The surface covered by this nanobody was mostly β-sheet, with hydrophobic and aromatic side chains in the middle and charged residues, loops and a helix around the rim. It belongs to the [ribosomal protein bS18]-alanine N-acetyltransferase of Peptoniphilus. All structures and effects on binding described here were predicted by a model, and none was measured at the bench.

Target sequence: MKKITRIANKKDVDAIYEIEVENFEFPWSKNSIENAIVKDDLQDIIITEVDRKIVGYISYMIVFDEIHIANVAVKSEFRGQKISLDLFDFLTKMADEKKLKITLEVEEKNKIAFNLYRKYNFKILGKRNDYYGIDRDAYIMWRE

Starting nanobody, numbered sequentially rather than by an antibody scheme: EVQLVESGGGLVQAGGSLRLSCVASGITVSTDIIAWYRQPPGNERDWVATIEDSYKYYADSVKGRFTVSRDNAKNTLYLQMNSLEPEDTATYYCWDFRRQIWGQGTLVTVSS

Structure prediction before any mutation:
Amino acid sequence: MKKITRIANKKDVDAIYEIEVENFEFPWSKNSIENAIVKDDLQDIIITEVDRKIVGYISYMIVFDEIHIANVAVKSEFRGQKISLDLFDFLTKMADEKKLKITLEVEEKNKIAFNLYRKYNFKILGKRNDYYGIDRDAYIMWRE
Amino acid sequence: EVQLVESGGGLVQAGGSLRLSCVASGITVSTDIIAWYRQPPGNERDWVATIEDSYKYYADSVKGRFTVSRDNAKNTLYLQMNSLEPEDTATYYCWDFRRQIWGQGTLVTVSS
């Protein structure tokens, strides 16, 4: 089993879109994914491959000195294989090298994601009520 | 059901001012990264300004002349454009990072 984590390129768009549609009610379009990878200098996507199959990604945007995470997703059949660790190892290494901070939102009840972010030294900055809908509050988390 | 609707464009003389509005539905402007872009006739879209929480960022070409702001009660972003020049002629769009949604655009024409 060979795992590679890297910045996405144009050939990855369709595979990312398949994971996006599987994981999100309001998925990004293929055009938006492509623009994030190819055209917008401030946006990018990190992917992890297993045996040349894309199995997870992080989409983000850099604004000033902060990385803002939009989506984190892993294919369902690859969950529990620590794909999120590969993604966040890459992201946090890049952030440290470029002296960038990272911020994200996570649903209060999503303890698995919350514990992952705590492992990577994210701290609670605040809480927003009804962020994901009625009674679906979000933590705003920050990594120096 | 996420939608961004721009308004406030029109014809204005050089040196004049306009205020553009971007009304959002399905997203909350106070918590999102939202930006203004413009597309001059026959050209690609250019970034103009971004609002993120309490921070505001501007392209060099508009710095000091344009101001981005929001009214959270109305779920609306504004772009105040002062000291307009013919080079500011473009269709102005608002855009949301998280949903990757564009509005339909509003045309600003600056005559000399």

The first design changed nanobody Tyr57 to Asp, Trp95 to Arg and Arg98 to Met. Tyr57, in CDR2, had rested on target Val63 and Phe64. In CDR3, Trp95 had covered target Gln43 and Met61, and Arg98 had hydrogen-bonded to target Tyr131 and, through the backbone, Trp28. Computed binding went down. No reliable pose emerged, and the three edits could not be judged separately.

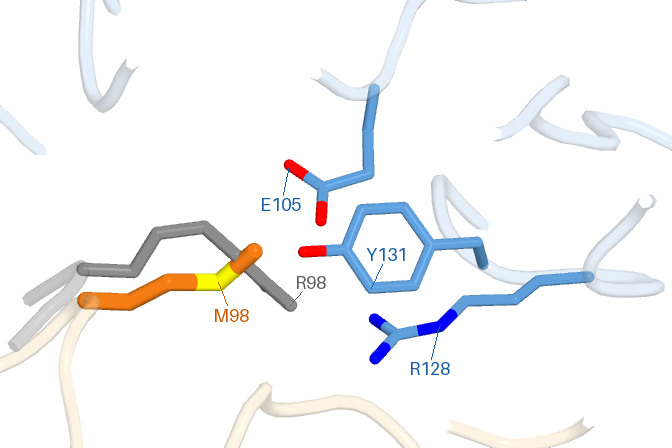
Nanobody Arg98 to Met near target Glu105, Arg128 and Tyr131, with the old side chain gray, the new one orange and the target blue. In every panel, a dashed line is a polar contact in that particular model; the text goes by what most predictions agree on, which may be fewer bonds.

In CDR1, Asp32 to Met replaced a residue that only grazed target Tyr131. The edit was computed to be unfavorable. The pose was uncertain, and so slight an original contact did not explain the loss.

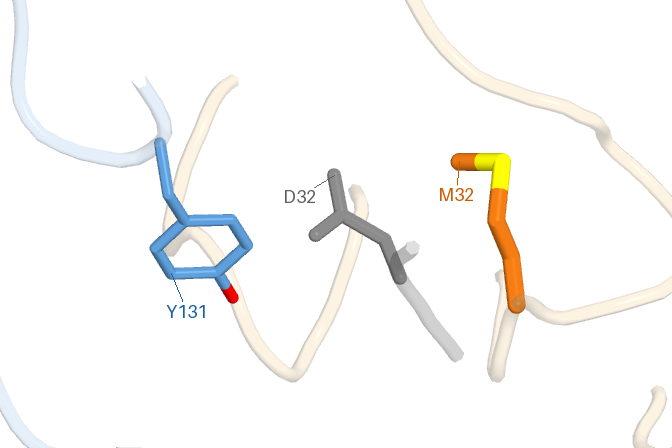
Asp32 to Met beside target Tyr131.

Gln100 to Asp altered a CDR3 residue that lay against target Trp28 and Ser32 and hydrogen-bonded to Gln43. This was expected to hurt. The model could not place the variant reliably, but Asp is shorter and its side chain cannot donate a hydrogen bond, either of which may have mattered.

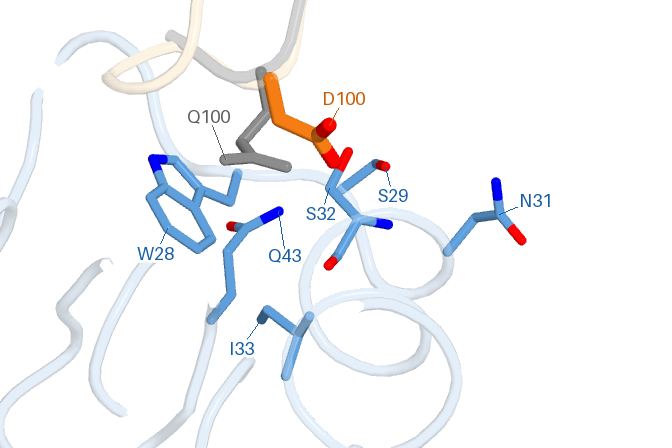
Gln100 to Asp, overlaid on the parent's pose, near target Trp28, Ser32 and Gln43.

Arg98 to Phe put an aromatic ring at the position bonded to target Trp28 and Tyr131. It was predicted to destabilize the complex. No dependable pose resulted, though a bulky ring may have fitted this partly polar spot poorly.

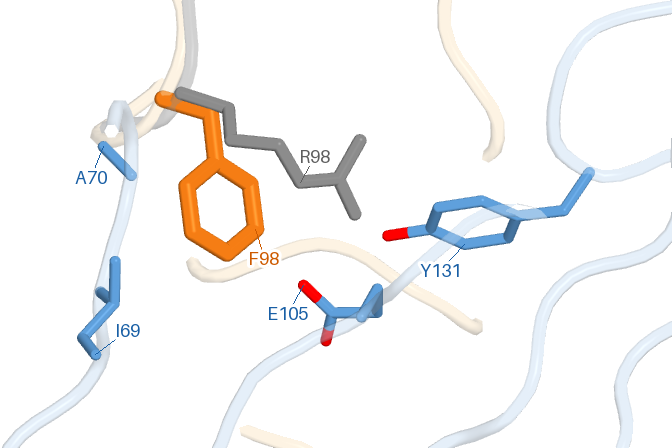
Arg98 to Phe on the parent's pose, with target Ile69, Ala70, Glu105 and Tyr131.

Ser30 to Asp, Asp53 to Gly and Phe97 to His came together. The first two residues, in CDR1 and CDR2, had brushed target Arg128, while Phe97 in CDR3 had nestled among target Trp28, Gln43, Tyr60, Met61, His68 and Ala70. The combination was computed to be unfavorable, so the starting nanobody remained the parent. With no clear pose, a smaller, more polar ring in that largely hydrophobic pocket was only a plausible cause.

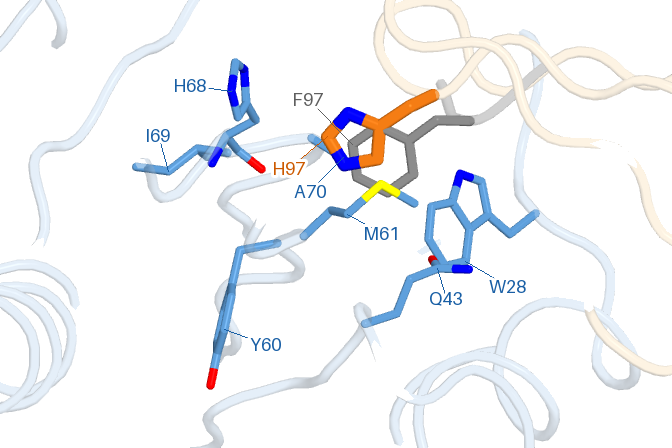
Phe97 to His among target Trp28, Gln43, Tyr60, Met61, His68 and Ala70.

Tyr57 to Glu removed the ring lying on target Val63 and Phe64. Computed binding went up, and this design became the parent. Glu57 only skimmed target Phe64, but nanobody Tyr55 now leaned on that residue, while nanobody Thr31 lost contact with target Tyr131. The gain may have come from CDR2 resettling more than from the glutamate itself.

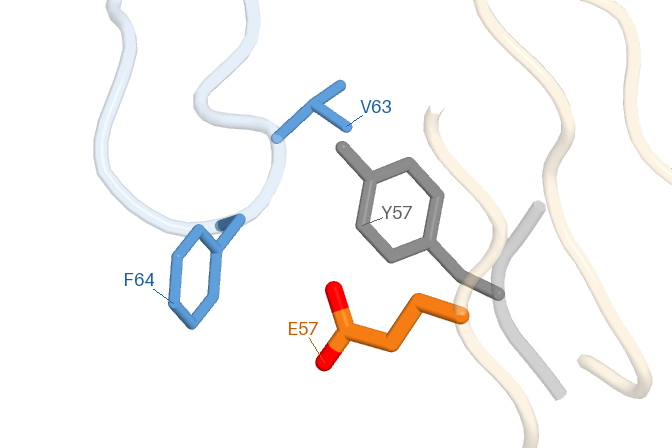
Tyr57 to Glu beside target Val63 and Phe64.

The next edit was Arg98 to Glu. In the new parent, the arginine kept its backbone bond to target Trp28, hydrogen-bonded to the backbone of target Ile69 and formed a salt bridge with target Glu105. The charge reversal was expected to hurt badly. It left no trustworthy pose, and repulsion from target Glu105 probably contributed.

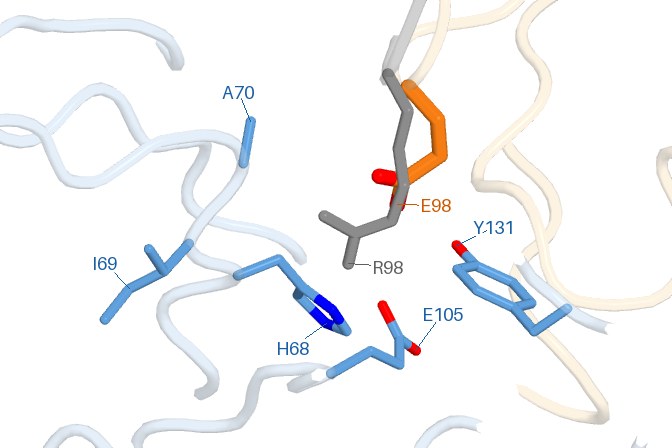
Arg98 to Glu on the parent's pose, near target Ile69, Glu105 and Tyr131.

Trp95 to Leu, Phe97 to Met and Gln100 to Phe reworked the CDR3 residues covering target Trp28, Gln43, Met61 and their neighbors. Computed binding fell steeply, and the nanobody's position became uncertain. Losing two fitted rings and a hydrogen bond could account for that, although no single edit could be blamed.

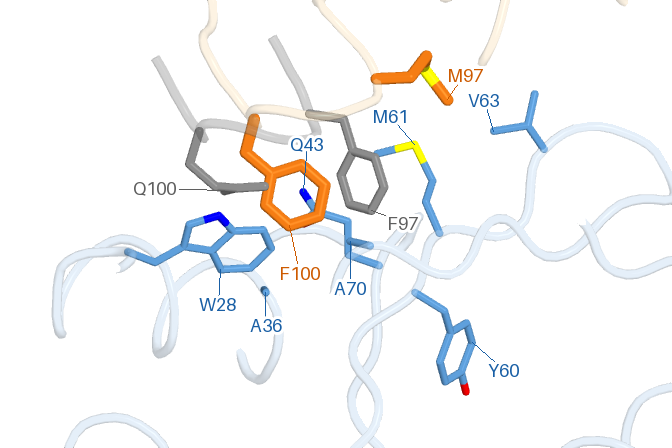
Gln100 to Phe and Phe97 to Met, with target Trp28, Gln43, Tyr60 and Met61.

Thr50 to Ile changed a CDR2 residue that had no consistent contact with the target. It was predicted to stabilize the complex and was carried forward. Ile50 reached target Val63, which nanobody Ile33 gave up, and nanobody Arg98 regained its bond to target Tyr131. Trading a hydroxyl for more hydrocarbon likely suited this nonpolar patch.

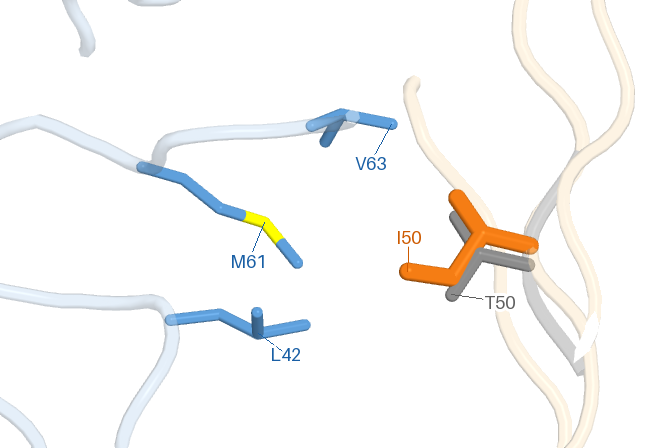
Thr50 to Ile near target Leu42, Met61 and Val63.

Ile33 to Asn made a CDR1 residue polar where it had sat against target Met61 and His68. This was computed to be strongly unfavorable. There was no firm pose to inspect, but burying an amide in place of hydrocarbon probably cost both packing and solvation.

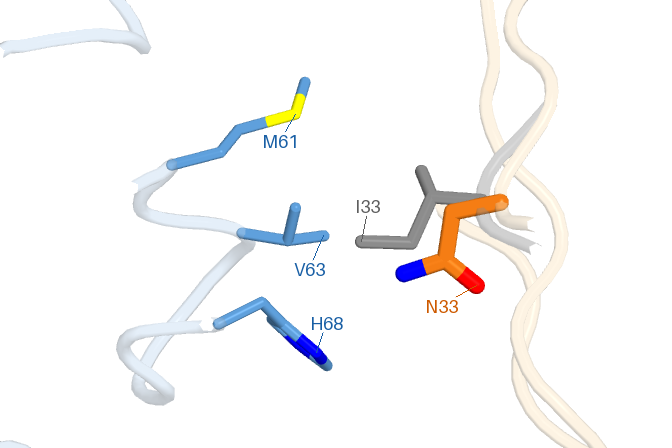
Ile33 to Asn on the parent's pose, with target Met61, Val63 and His68.

Arg98 to Ser cut back the side chain that reached target Ile69, Glu105 and Tyr131. Computed binding dropped sharply, with no settled pose. Serine presumably gave up those polar contacts while offering nothing, such as loop rigidity, in return.

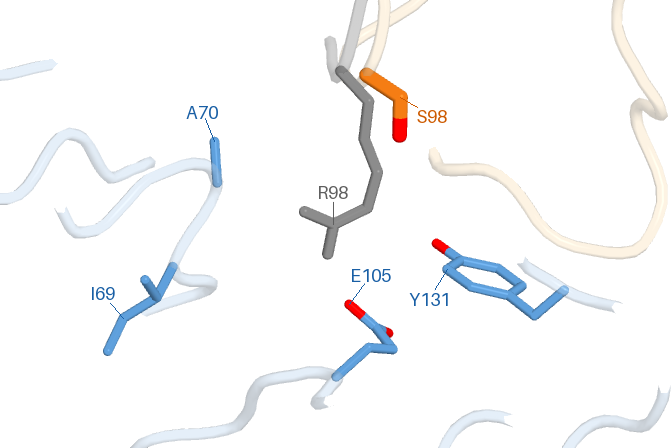
Arg98 to Ser on the parent's pose, near target Ile69, Ala70, Glu105 and Tyr131.

Glu52 to Phe replaced a CDR2 acid that touched target His68 and sat close to the similarly charged target Glu66. The edit was expected to help, and it entered the parent. Phe52 kept the contact with target His68, so the likely benefit was relief of repulsion, along with a ring suited to lying against histidine.

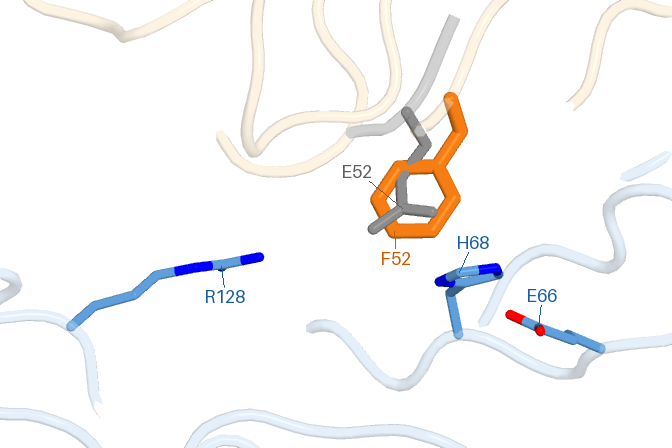
Glu52 to Phe with target Glu66, His68 and Arg128.

Asp53 to Glu lengthened the neighboring acid, which had no regular target partner in this parent. Computed binding was essentially unchanged, and the parent was kept. Glu53 made only glancing contact with target Arg128, apparently too little to matter.

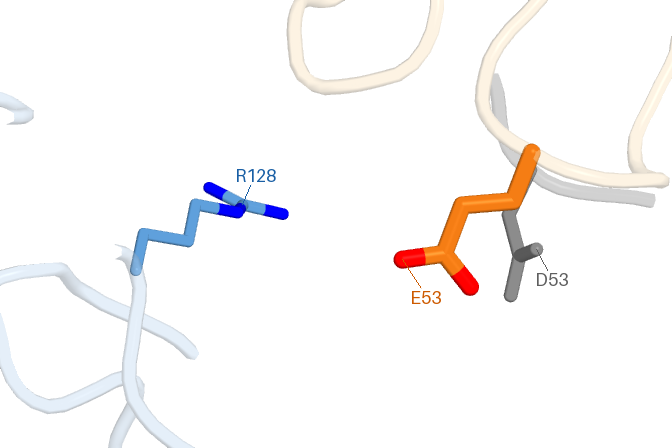
Asp53 to Glu beside target Arg128.

Asp53 to Glu returned alongside Tyr55 to Arg and Arg98 to Pro. Tyr55 in CDR2 had rested on target Phe64, and Arg98 had bonded to target Trp28, Ile69 and Glu105. The set was computed to be favorable, and all three edits were kept. Arg55 stayed on target Phe64 and added a salt bridge to Glu66, while Glu53 found no steady partner. Pro98 retained only the backbone bond to target Trp28. Nanobody Ile50 gained target Phe64, while nanobody Phe97 and Arg99 lost target Trp28 and Phe26, respectively. The new salt bridge and a stiffer CDR3 may have outweighed the losses, but neither Arg55 nor Pro98 was tested alone.

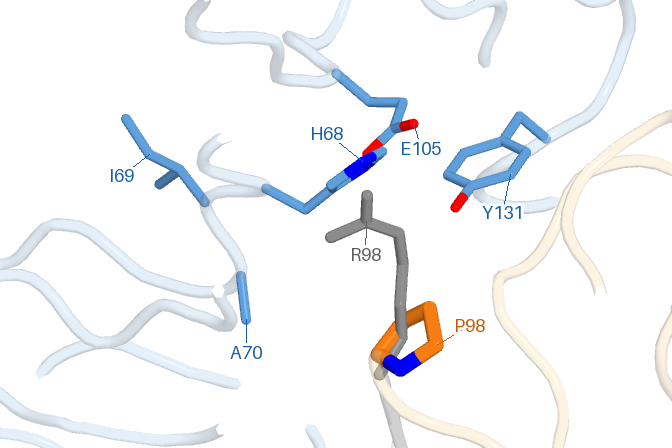
Arg98 to Pro near target His68, Ile69, Ala70, Glu105 and Tyr131.

Ile50 to Gly removed the side chain now spanning target Val63 and Phe64. This was predicted to destabilize the complex. Gly50 scarcely reached target Phe64. Nanobody Ile33 picked up that residue and framework Trp47 met target Met61 and Val63, but these contacts seemingly did not replace the isoleucine's bulk.

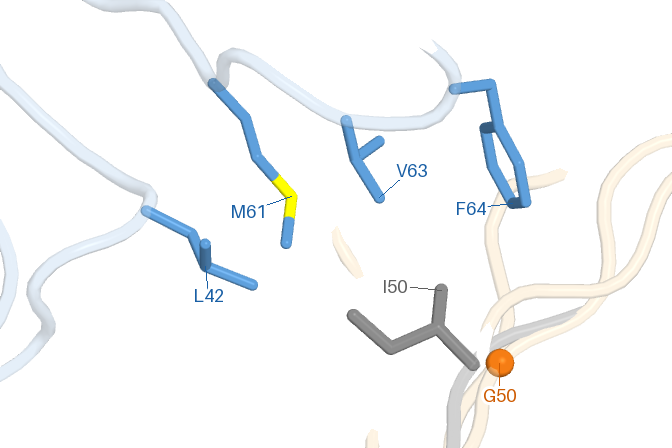
Ile50 to Gly with target Leu42, Met61, Val63 and Phe64.

Another design combined Ile50 to His, Phe97 to Tyr and Arg99 to Leu. Ile50 had covered target Val63 and Phe64, Phe97 had filled its pocket, and Arg99 in CDR3 had grazed target Trp28 and Tyr131. Computed binding decreased. His50 kept the same partners, Tyr97 hydrogen-bonded to the backbone of target Tyr60 and Met61, and Leu99 brushed target Trp28. Elsewhere, nanobody Glu44 lost a salt bridge to target Lys39, Trp47 left target Leu42, and Glu57 lost a hydrogen bond to the backbone of target Phe64. Those losses may explain the result, though their source was not isolated.

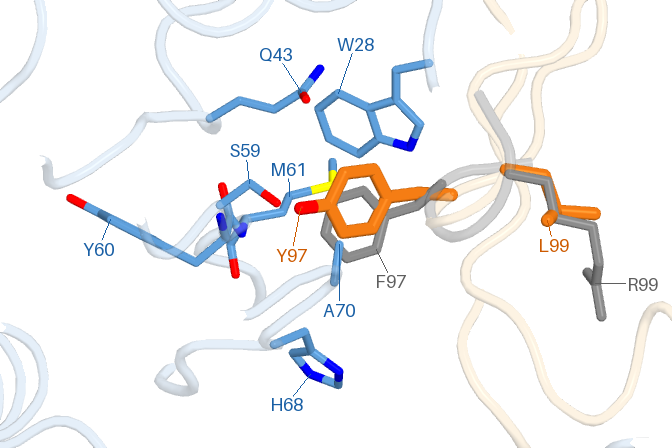
Phe97 to Tyr and Arg99 to Leu, with target Trp28, Gln43, Tyr60 and Met61.

Glu57 to Tyr restored the original residue where the glutamate now touched target Phe64 and bonded to its backbone. The reversal was computed to be neutral, so Glu57 stayed. Tyr57 again lay on target Val63 and Phe64, perhaps an even trade of a hydrogen bond for packing. Glutamate's earlier advantage seemed to depend on its CDR2 neighbors.

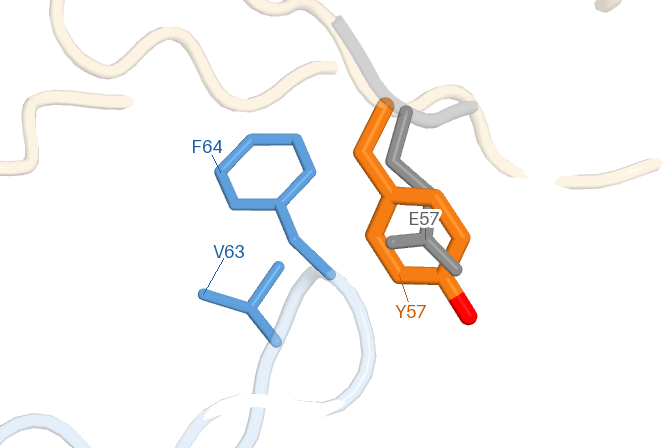
Glu57 to Tyr beside target Val63 and Phe64.

Phe52 to Trp, Phe97 to Tyr and Arg99 to Lys were made together. Phe52 had contacted target Phe64, His68 and Trp142, Phe97 had sat in the pocket around target Met61, and Arg99 had skimmed target Trp28 and Tyr131. The design was predicted to stabilize the complex and became the parent. Trp52 kept the same partners, and Lys99 had no steady ones. Tyr97 touched target Trp28 and hydrogen-bonded to the backbone of target Met61 and His68. Meanwhile, nanobody Asp46 came close to the like charge of target Asp41, Glu44 lost target Lys39, and Ile50 lost target Phe64. The larger ring and new hydrogen bonds plausibly outweighed these costs, but the credit could not be divided.

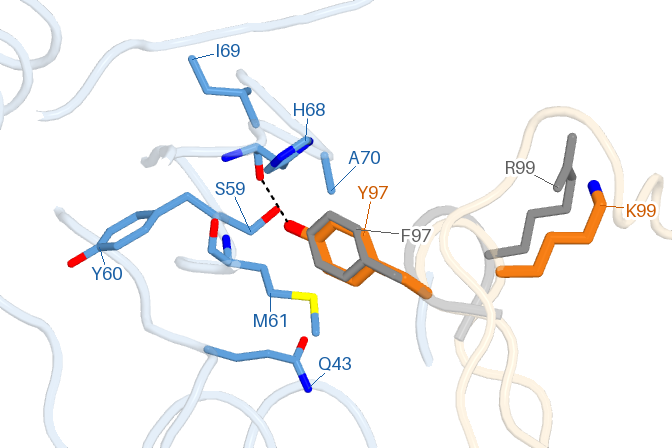
Phe97 to Tyr and Arg99 to Lys, with target Gln43, Tyr60, Met61, His68 and Ala70.

That design was the best overall, with a confidently modelled interface and computed binding far above the start. It carried Ile50, Trp52, Glu53, Arg55, Glu57, Tyr97, Pro98 and Lys99, and its Glu53 formed a salt bridge with target Arg128.

Final nanobody: EVQLVESGGGLVQAGGSLRLSCVASGITVSTDIIAWYRQPPGNERDWVAIIWESRKEYADSVKGRFTVSRDNAKNTLYLQMNSLEPEDTATYYCWDYPKQIWGQGTLVTVSS

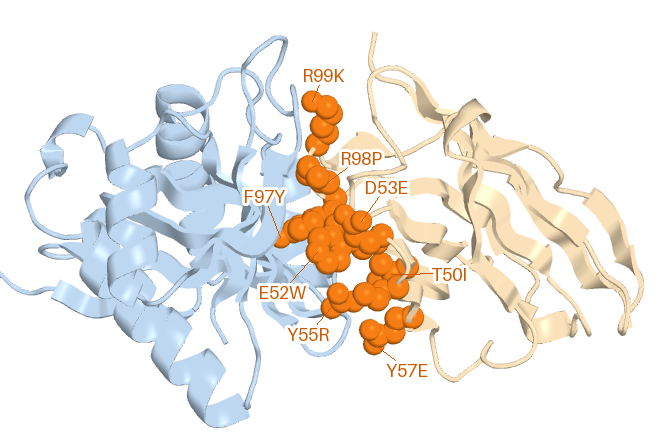
The final complex, with the target pale blue, the nanobody pale orange and side chains that differ from the start as orange spheres.

Against this target, the predictions favored an aromatic residue at nanobody position 97, in the pocket around target Met61 and Ala70, flanked by the nanobody's Trp95 and hydrogen-bonding Gln100. They favored aliphatic bulk at nanobody positions 33 and 50, over target Met61 and Val63, and an aromatic ring at position 52, against target His68. Nanobody Arg55, paired with target Glu66, and Pro98 were supported only in combination, while the choices tried at positions 53 and 57 mattered little or depended on context. The changes to avoid on the nanobody, by the same predictions, were Met at 32, Asn at 33, Gly at 50, an acid at 52 or 100, and Phe, Ser or Glu in place of Arg98.